Mutations in a minibinder for a Papaver FBD domain-containing protein

The target was an FBD domain-containing protein from Papaver, possibly a single domain of it.

Target sequence: MKRGNPSSSSSSDRDEELTNRLFSSFPYLESLIVKVSHNPFPEINLNVSLPKLKYFEFDSRVYYDSSGEVKLHAPSLSSFIFRSYMSTNFTLTNLSSLATADIKMRCMRIRSQVPEICARALGLLRGIHNVEVLTLNHNFLEVVFDPDDIGDNWDAGLSLPSRMCHLKIADIKGLRGNAIELKFLELLLKHATVLEKVVLTSYSTEQDLEREKRMTRFSEMLLTFPTTSKKIIILLKF

Starting minibinder, 67 residues: MYSKSLAELFEALLDLFLKNDDKDFKKEARKLILDFNDDGTASFKIKFDRDDDDEEEEIRVRIEEER

Backbone model:
Amino acid sequence: MKRGNPSSSSSSDRDEELTNRLFSSFPYLESLIVKVSHNPFPEINLNVSLPKLKYFEFDSRVYYDSSGEVKLHAPSLSSFIFRSYMSTNFTLTNLSSLATADIKMRCMRIRSQVPEICARALGLLRGIHNVEVLTLNHNFLEVVFDPDDIGDNWDAGLSLPSRMCHLKIADIKGLRGNAIELKFLELLLKHATVLEKVVLTSYSTEQDLEREKRMTRFSEMLLTFPTTSKKIIILLKF
Amino acid sequence: MYSKSLAELFEALLDLFLKNDDKDFKKEARKLILDFNDDGTASFKIKFDRDDDDEEEEIRVRIEEER
């Protein structure tokens, strides 16, 4: 087999081979959780192919300027939970059973990697486009819909809400009341043909009159948007 | 020597599980938690059928590649 090749880019290939063997040795696994509080390795490379997997969670508290890949093939997966920086590229294949996805991106303080981070975020969103329930946070929306890069990335980001043809519930956390959030919701309300409910939770800080004014205008703008259904329920939480 | 990423950890985990003669162990596993801890160790927690109680095993491996 070609796995016996000399080591040119073999460290990533070896990680993928070993993790595939490891996880495959548990053929009836229903839940896989990966937590990273400390990462001494230069990258995380995982190859996960599990036919019975129902629940997958990736929770990393570590930010690295790294490249790595998590490949997930899970035809029975029902729930996908992501809470991390976008330090690792996720390749999600055959998630045809996926019902819920929860993507909460951790706040980034350095923007030197915005194009690569945006590409990773878009790839993640494309992999979960069939879900019925989607939870996102403000940080994720800002990475996908960067206002400073209105041209090319806006077109790519704008097409994704129209692909959410099974989405019934959208739950957006940590809202700031800004234009990016409003544009995403405008597109979602216009194009998500089966959408039943939108839950919007404002970023909870101590009393801030400027934010309250922004959220009031935000709410007023939402009411003017065309929708694909007149039965959509919009809940605004503080 | 050359630096390794995760390969040595996964080889060690595979060796531990391959030496386990109880093959029903692997078929009964339902939940797996892989935890890269603050103290430089990795935990590999395995939970079995959803009976009550503490039907779980934990394998903790010290990671020595930080140098």

All structures and binding changes described here were computed, and none was measured in the laboratory.

The first round introduced F36L, and predicted binding held steady. On the binder's first strand, Phe36 had made backbone hydrogen bonds with target Lys35, Ser37 and His38 and rested against Val36 and Phe41. Leucine kept all of these, suggesting that a smaller hydrophobic side chain could serve, although the binder's first helix lost contact with target Arg14, Asp15 and Thr19. The starting design remained the best so far.

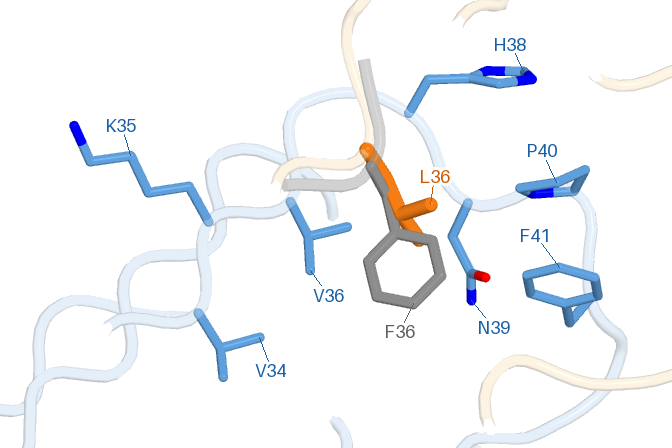
F36L near target Val36, His38 and Phe41, with the old side chain gray, the new one orange and target residues blue. Here and below, any dashes link polar atoms that lie close in one sampled model; the text goes by what most predictions agree on, which may be fewer bonds.

When E66K was introduced, modelled binding was essentially unchanged. Neither glutamate nor lysine at this loop position made lasting contact with the target, so the reversed charge probably had nothing to act on. The mutation was not kept.

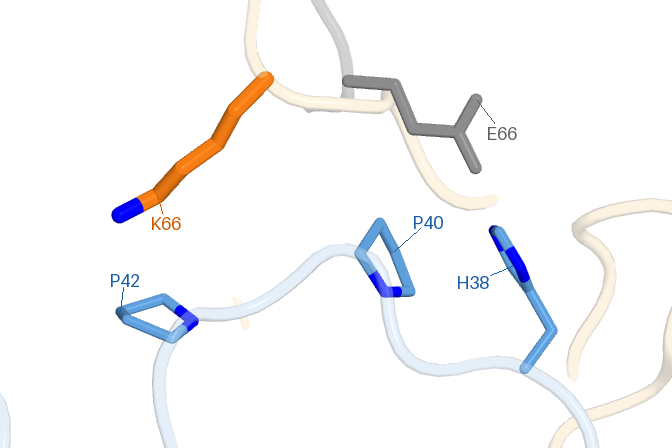
E66K with target His38, Pro40 and Pro42.

The L18G variant was also predicted to be unchanged in binding. Leu18, in the binder's first helix, had only grazed target Arg21, and glycine gave up that apparently dispensable contact. Leucine was retained.

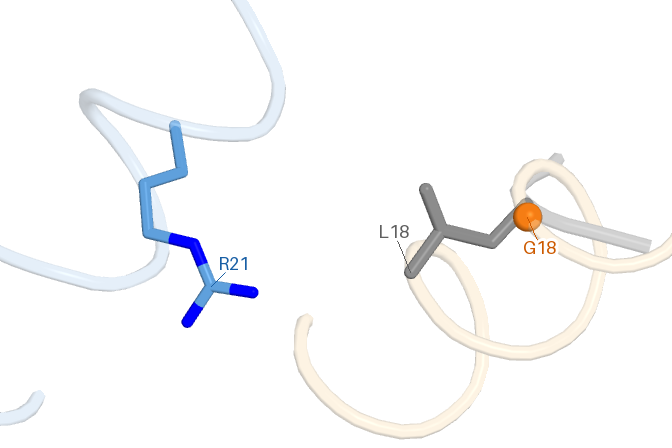
L18G with target Arg21.

Carrying L34M, the binder was expected to bind like the best design so far. Methionine preserved the strand's backbone hydrogen bonds to target Ile33 and Lys35 and reached Phe23, Leu32 and Val34. Binder Phe44 meanwhile lost target Leu22, which may have offset the gain. The mutation was set aside.

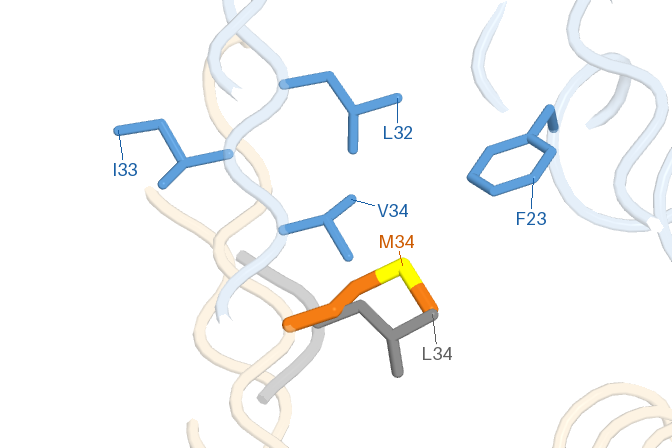
L34M with target Phe23, Leu32, Ile33 and Val34.

A29V+D38N left the binder about as able to bind in the model. Both positions lay in binder loops. Valine leaned on target Phe26 as alanine had, and asparagine, like aspartate, only brushed target Ser37 and His38. Neither mutation found a new partner, and neither was kept.

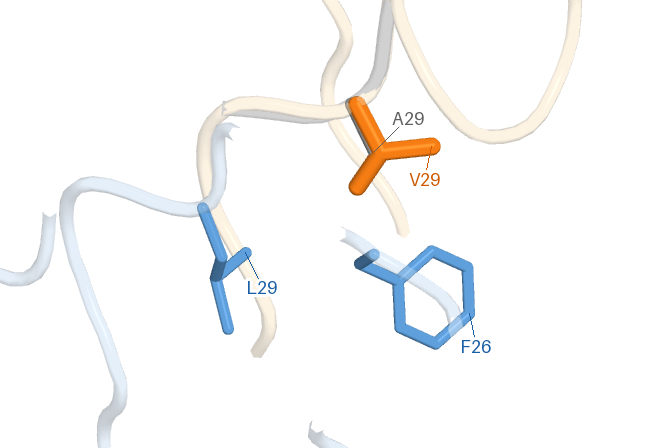
A29V with target Phe26 and Leu29.

K27F+L32M was predicted to be binding-neutral. In the binder's second helix, Phe27 added target Pro27 to the Tyr28 contact that lysine had made. On the strand, Met32 kept leucine's backbone bonds and its contacts with target Phe23, Leu29 and Leu32, and also met Phe26. The extra hydrophobic contact brought no evident benefit, and the pair was dropped.

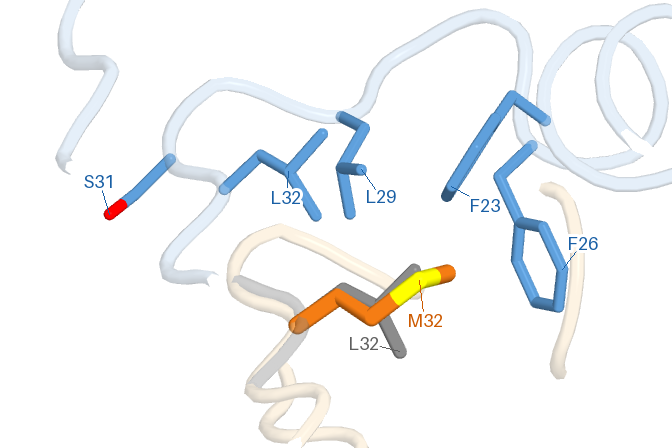
L32M with target Phe23, Phe26, Leu29 and Leu32.

Introducing K4Y+I33M gave steady predicted binding. Lys4, in a binder loop, had skimmed target Phe41, and tyrosine extended this only to glancing contacts with Pro40 and Pro42. Binder Met33 lay against target Ile33 just as isoleucine had. With so little altered at the interface, the starting design stood.

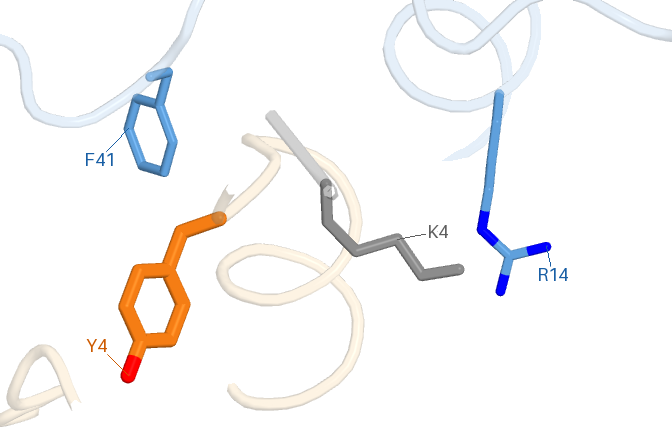
K4Y with target Arg14 and Phe41.

When F10Y was introduced, modelled binding improved. Phe10, in the binder's first helix, had contacted target Thr19, Leu22 and Leu46, whereas tyrosine lay against Asp15, Leu18 and Thr19. Its hydroxyl plausibly suited this partly polar stretch of target helix while the ring preserved nonpolar contact. Elsewhere, binder Arg30 gained a salt bridge with target Glu30, binder Phe36 exchanged target Phe41 for Ile44, and binder Lys26 left target Ser25. This variant became the best design so far.

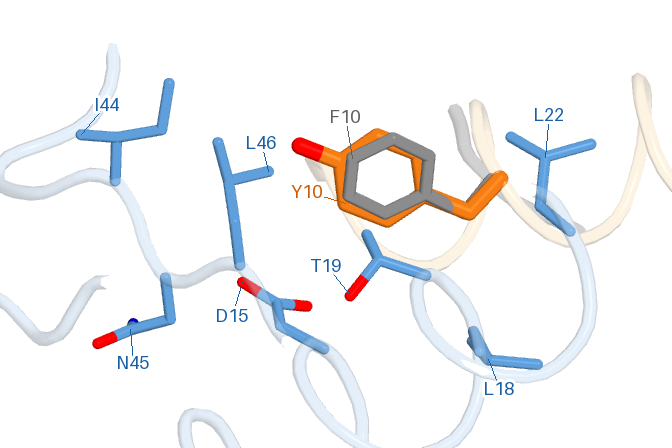
F10Y with target Asp15, Leu18, Thr19, Leu22 and Leu46.

The F36Y+F44M variant was severely impaired in predicted binding. Tyr36 lost the backbone bond to target His38 and moved from Val36 and Ile44 toward His38, Pro40 and Phe41. On the binder's second strand, Phe44 had covered target Leu22 and Phe26, but methionine made no persistent contact. Binder Tyr10 also lost its hold on the target helix, despite new contacts there from neighbouring residues. Either a hydroxyl in a nonpolar site or the missing ring could have been responsible. Both mutations were discarded.

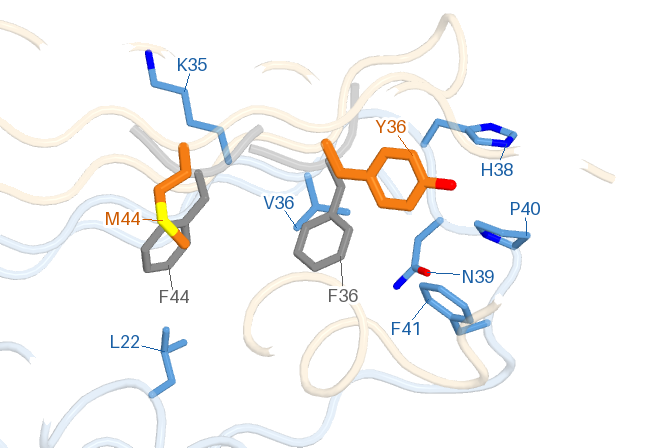
F36Y+F44M with target Leu22, Val36, His38, Pro40 and Phe41.

Carrying E11L+I63G, the binder was expected to bind far worse than the best design so far. Glu11, in the binder's first helix, had formed a salt bridge with target Arg14 and lain against Leu18. Leucine could not pair with the charge and scarcely reached Leu18. Glycine removed the contact between binder loop residue Ile63 and target Pro40, and binder Phe36 lost target Ile44. The cost could not be divided between the two mutations, and neither was kept.

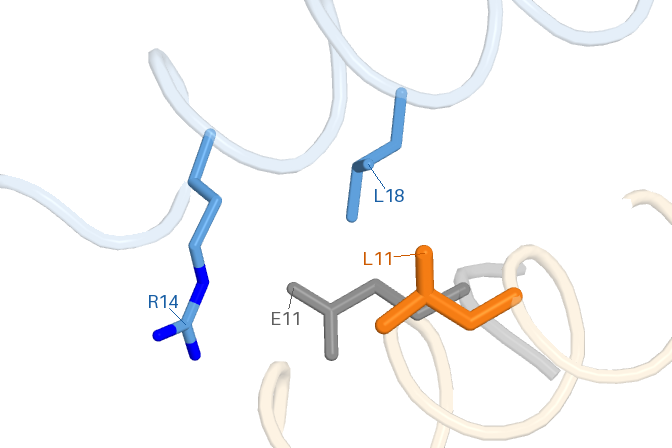
E11L with target Arg14 and Leu18.

K26T left the binder just as able to bind, according to the prediction. Threonine, in the binder's second helix, kept lysine's contact with target Phe26 and added a hydrogen bond to the backbone of target Ser25. The salt bridge from binder Arg30 to target Glu30 disappeared, perhaps cancelling the gain. Lysine stayed.

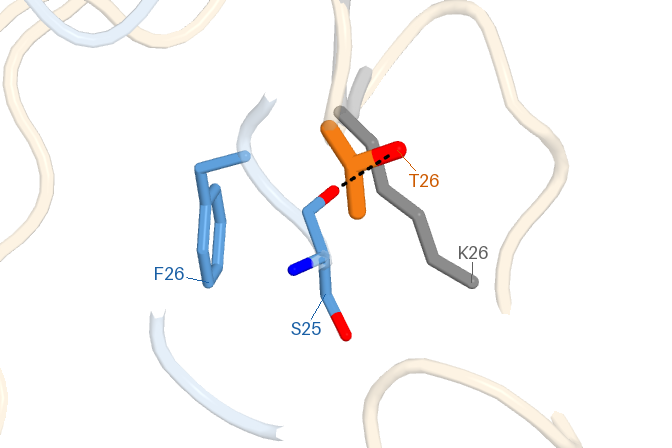
K26T with target Ser25 and Phe26.

A7V+L13V hindered predicted binding. Both positions lay in the binder's first helix. Ala7 had sat against target Arg14 with a backbone hydrogen bond to Asp15, and valine traded both for contact with Leu18. Val13 still met target Leu22, while binder Lys26 lost target Phe26. Valine branches close to the backbone and suits helices less well than alanine or leucine, so either mutation may have unsettled the fit. The pair was rejected.

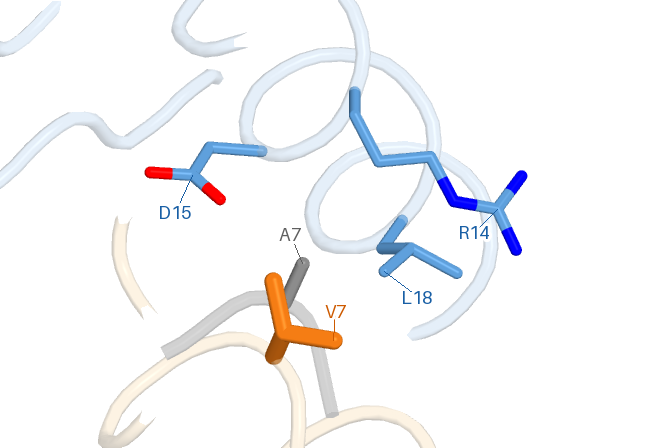
A7V with target Arg14, Asp15 and Leu18.

Introducing F17V+K27D gave tighter predicted binding. Val17, in the binder's first helix, kept phenylalanine's contacts with target Leu22 and Phe26, and binder Asp27 kept lysine's contact with target Tyr28. The differences lay elsewhere. Binder Tyr10 gained a hydrogen bond to the backbone of target Asn45 and a contact with Leu46, binder Leu6 reached target Asp15, and binder Leu14 left target Leu18. A smaller residue at 17 may have let the helix settle differently, but neither mutation was tested alone. Both joined F10Y in the best design so far.

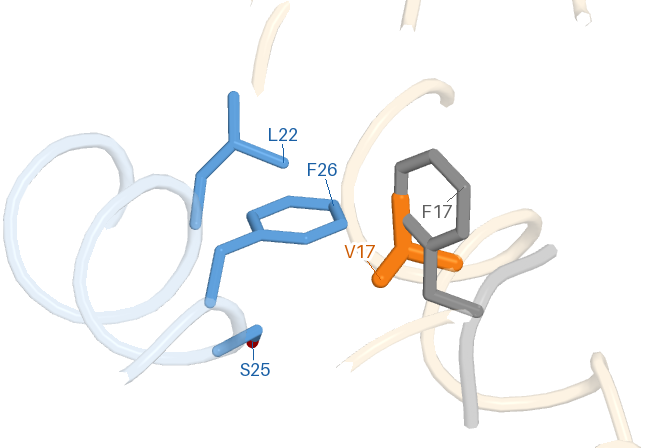
F17V with target Leu22, Ser25 and Phe26.

When A7T+L14I was introduced, modelled binding weakened. In the binder's first helix, Thr7 touched target Arg14 and hydrogen-bonded to Asp15, which alanine had bonded through its backbone. Ile14 added target Leu18 to leucine's contacts with Arg21 and Leu22. However, the newly gained contacts of binder Leu6 and Tyr10 vanished, including the bond to target Asn45, suggesting that the branched side chains had shifted the helix. Neither was kept.

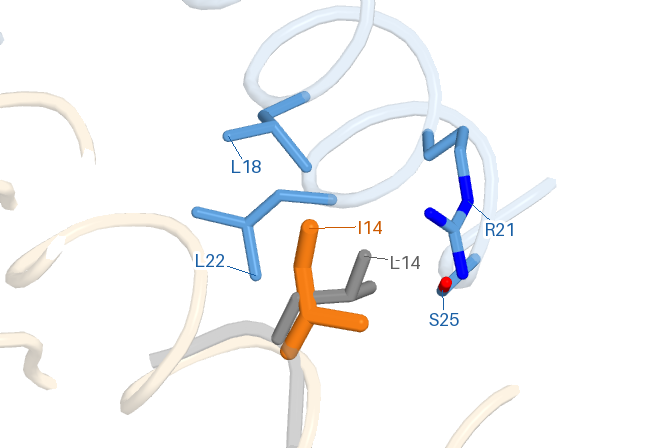
L14I with target Leu18, Arg21 and Leu22.

The Y2T+A7T variant was impaired in predicted binding. Binder loop position 2 had no lasting target contact with either residue. Thr7 again met target Arg14 and Asp15, while distant binder Glu64 lost its hydrogen bond and contact with target His38. Replacing Ala7 with a branched residue had now accompanied three declines, which cast suspicion on that change, though it was never isolated. The pair was discarded.

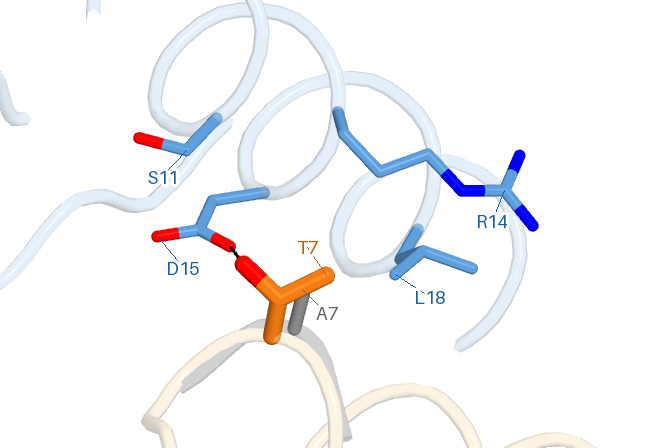
A7T with target Ser11, Arg14, Asp15 and Leu18.

Carrying L34M, now in the updated background, the binder was expected to bind worse than the best design so far. Methionine kept the backbone bonds but added only target Phe23. Binder Leu9 gained target Phe41, but binder Phe36 and Glu64 lost their hydrogen bonds to target His38, and binder Phe44 lost target Phe26. Since this mutation had earlier been neutral, the room for a longer side chain seemed to depend on the surrounding residues. Leucine stayed.

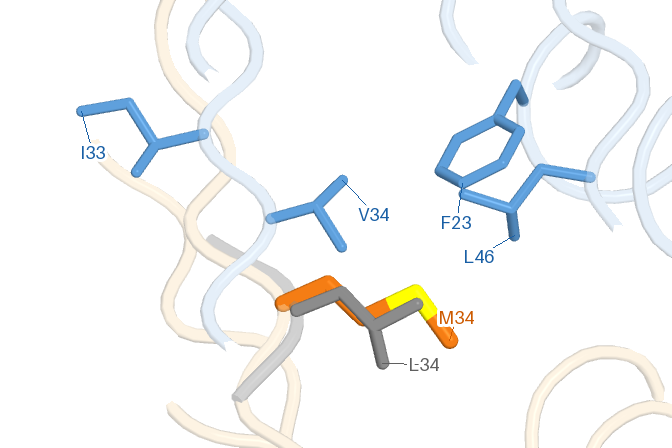
L34M with target Phe23, Ile33, Val34 and Leu46.

Y10D left the binder much less able to bind in the model. Tyrosine had spanned target Asp15, Leu18, Thr19 and Leu46 and bonded to the Asn45 backbone, whereas aspartate touched only Leu18. It was probably too short to bridge the site, and its charge may have been unwelcome near target Asp15. Contacts shifted along the binder's strand as well, and the mutation was rejected.

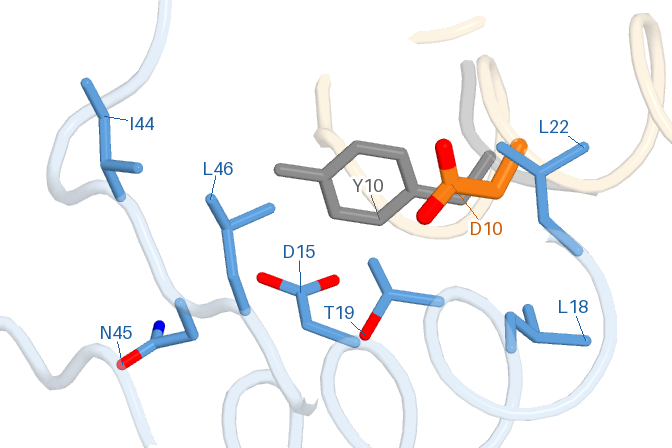
Y10D with target Asp15, Leu18, Thr19, Asn45 and Leu46.

The best design overall carried F10Y+F17V+K27D. It was predicted to bind far better than the starting design, with a confidently modelled interface.

Final sequence: MYSKSLAELYEALLDLVLKNDDKDFKDEARKLILDFNDDGTASFKIKFDRDDDDEEEEIRVRIEEER

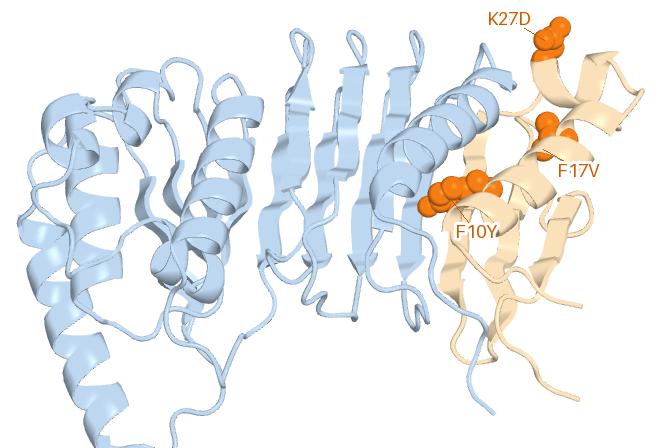
The final complex, with the target pale blue, the binder pale orange and side chains that differ from the start shown as orange spheres.

The predictions favored a binder that paired a strand with the target's edge and laid a helix against the target's helix. Binder residues 30, 32, 34 and 36 supplied backbone hydrogen bonds along the stretch from target Glu30 to His38. Their side chains were best left as they were, with nonpolar residues at 32, 34 and 36 and leucine safer than methionine at 34. On the helix, the clearest preference was at position 10, where tyrosine, an aromatic ring with a polar tip, outperformed phenylalanine and far outperformed aspartate.

Other preferences rested on paired mutations and were less certain. They included a small alanine at 7 beside target Asp15, glutamate at 11 facing target Arg14, and isoleucine at 63 against target Pro40. Target Leu22 and Phe26 were best covered by nonpolar groups from binder Leu13, Leu14, Val17 and Phe44, with Val17 favored together with Asp27.

The predictions argued against branching near the backbone at position 7, a short acidic residue at 10, and the combinations F36Y+F44M and E11L+I63G. Mutations at peripheral binder positions 4, 18, 38 and 66 offered little, and added contacts did not reliably help, particularly when established ones were lost elsewhere.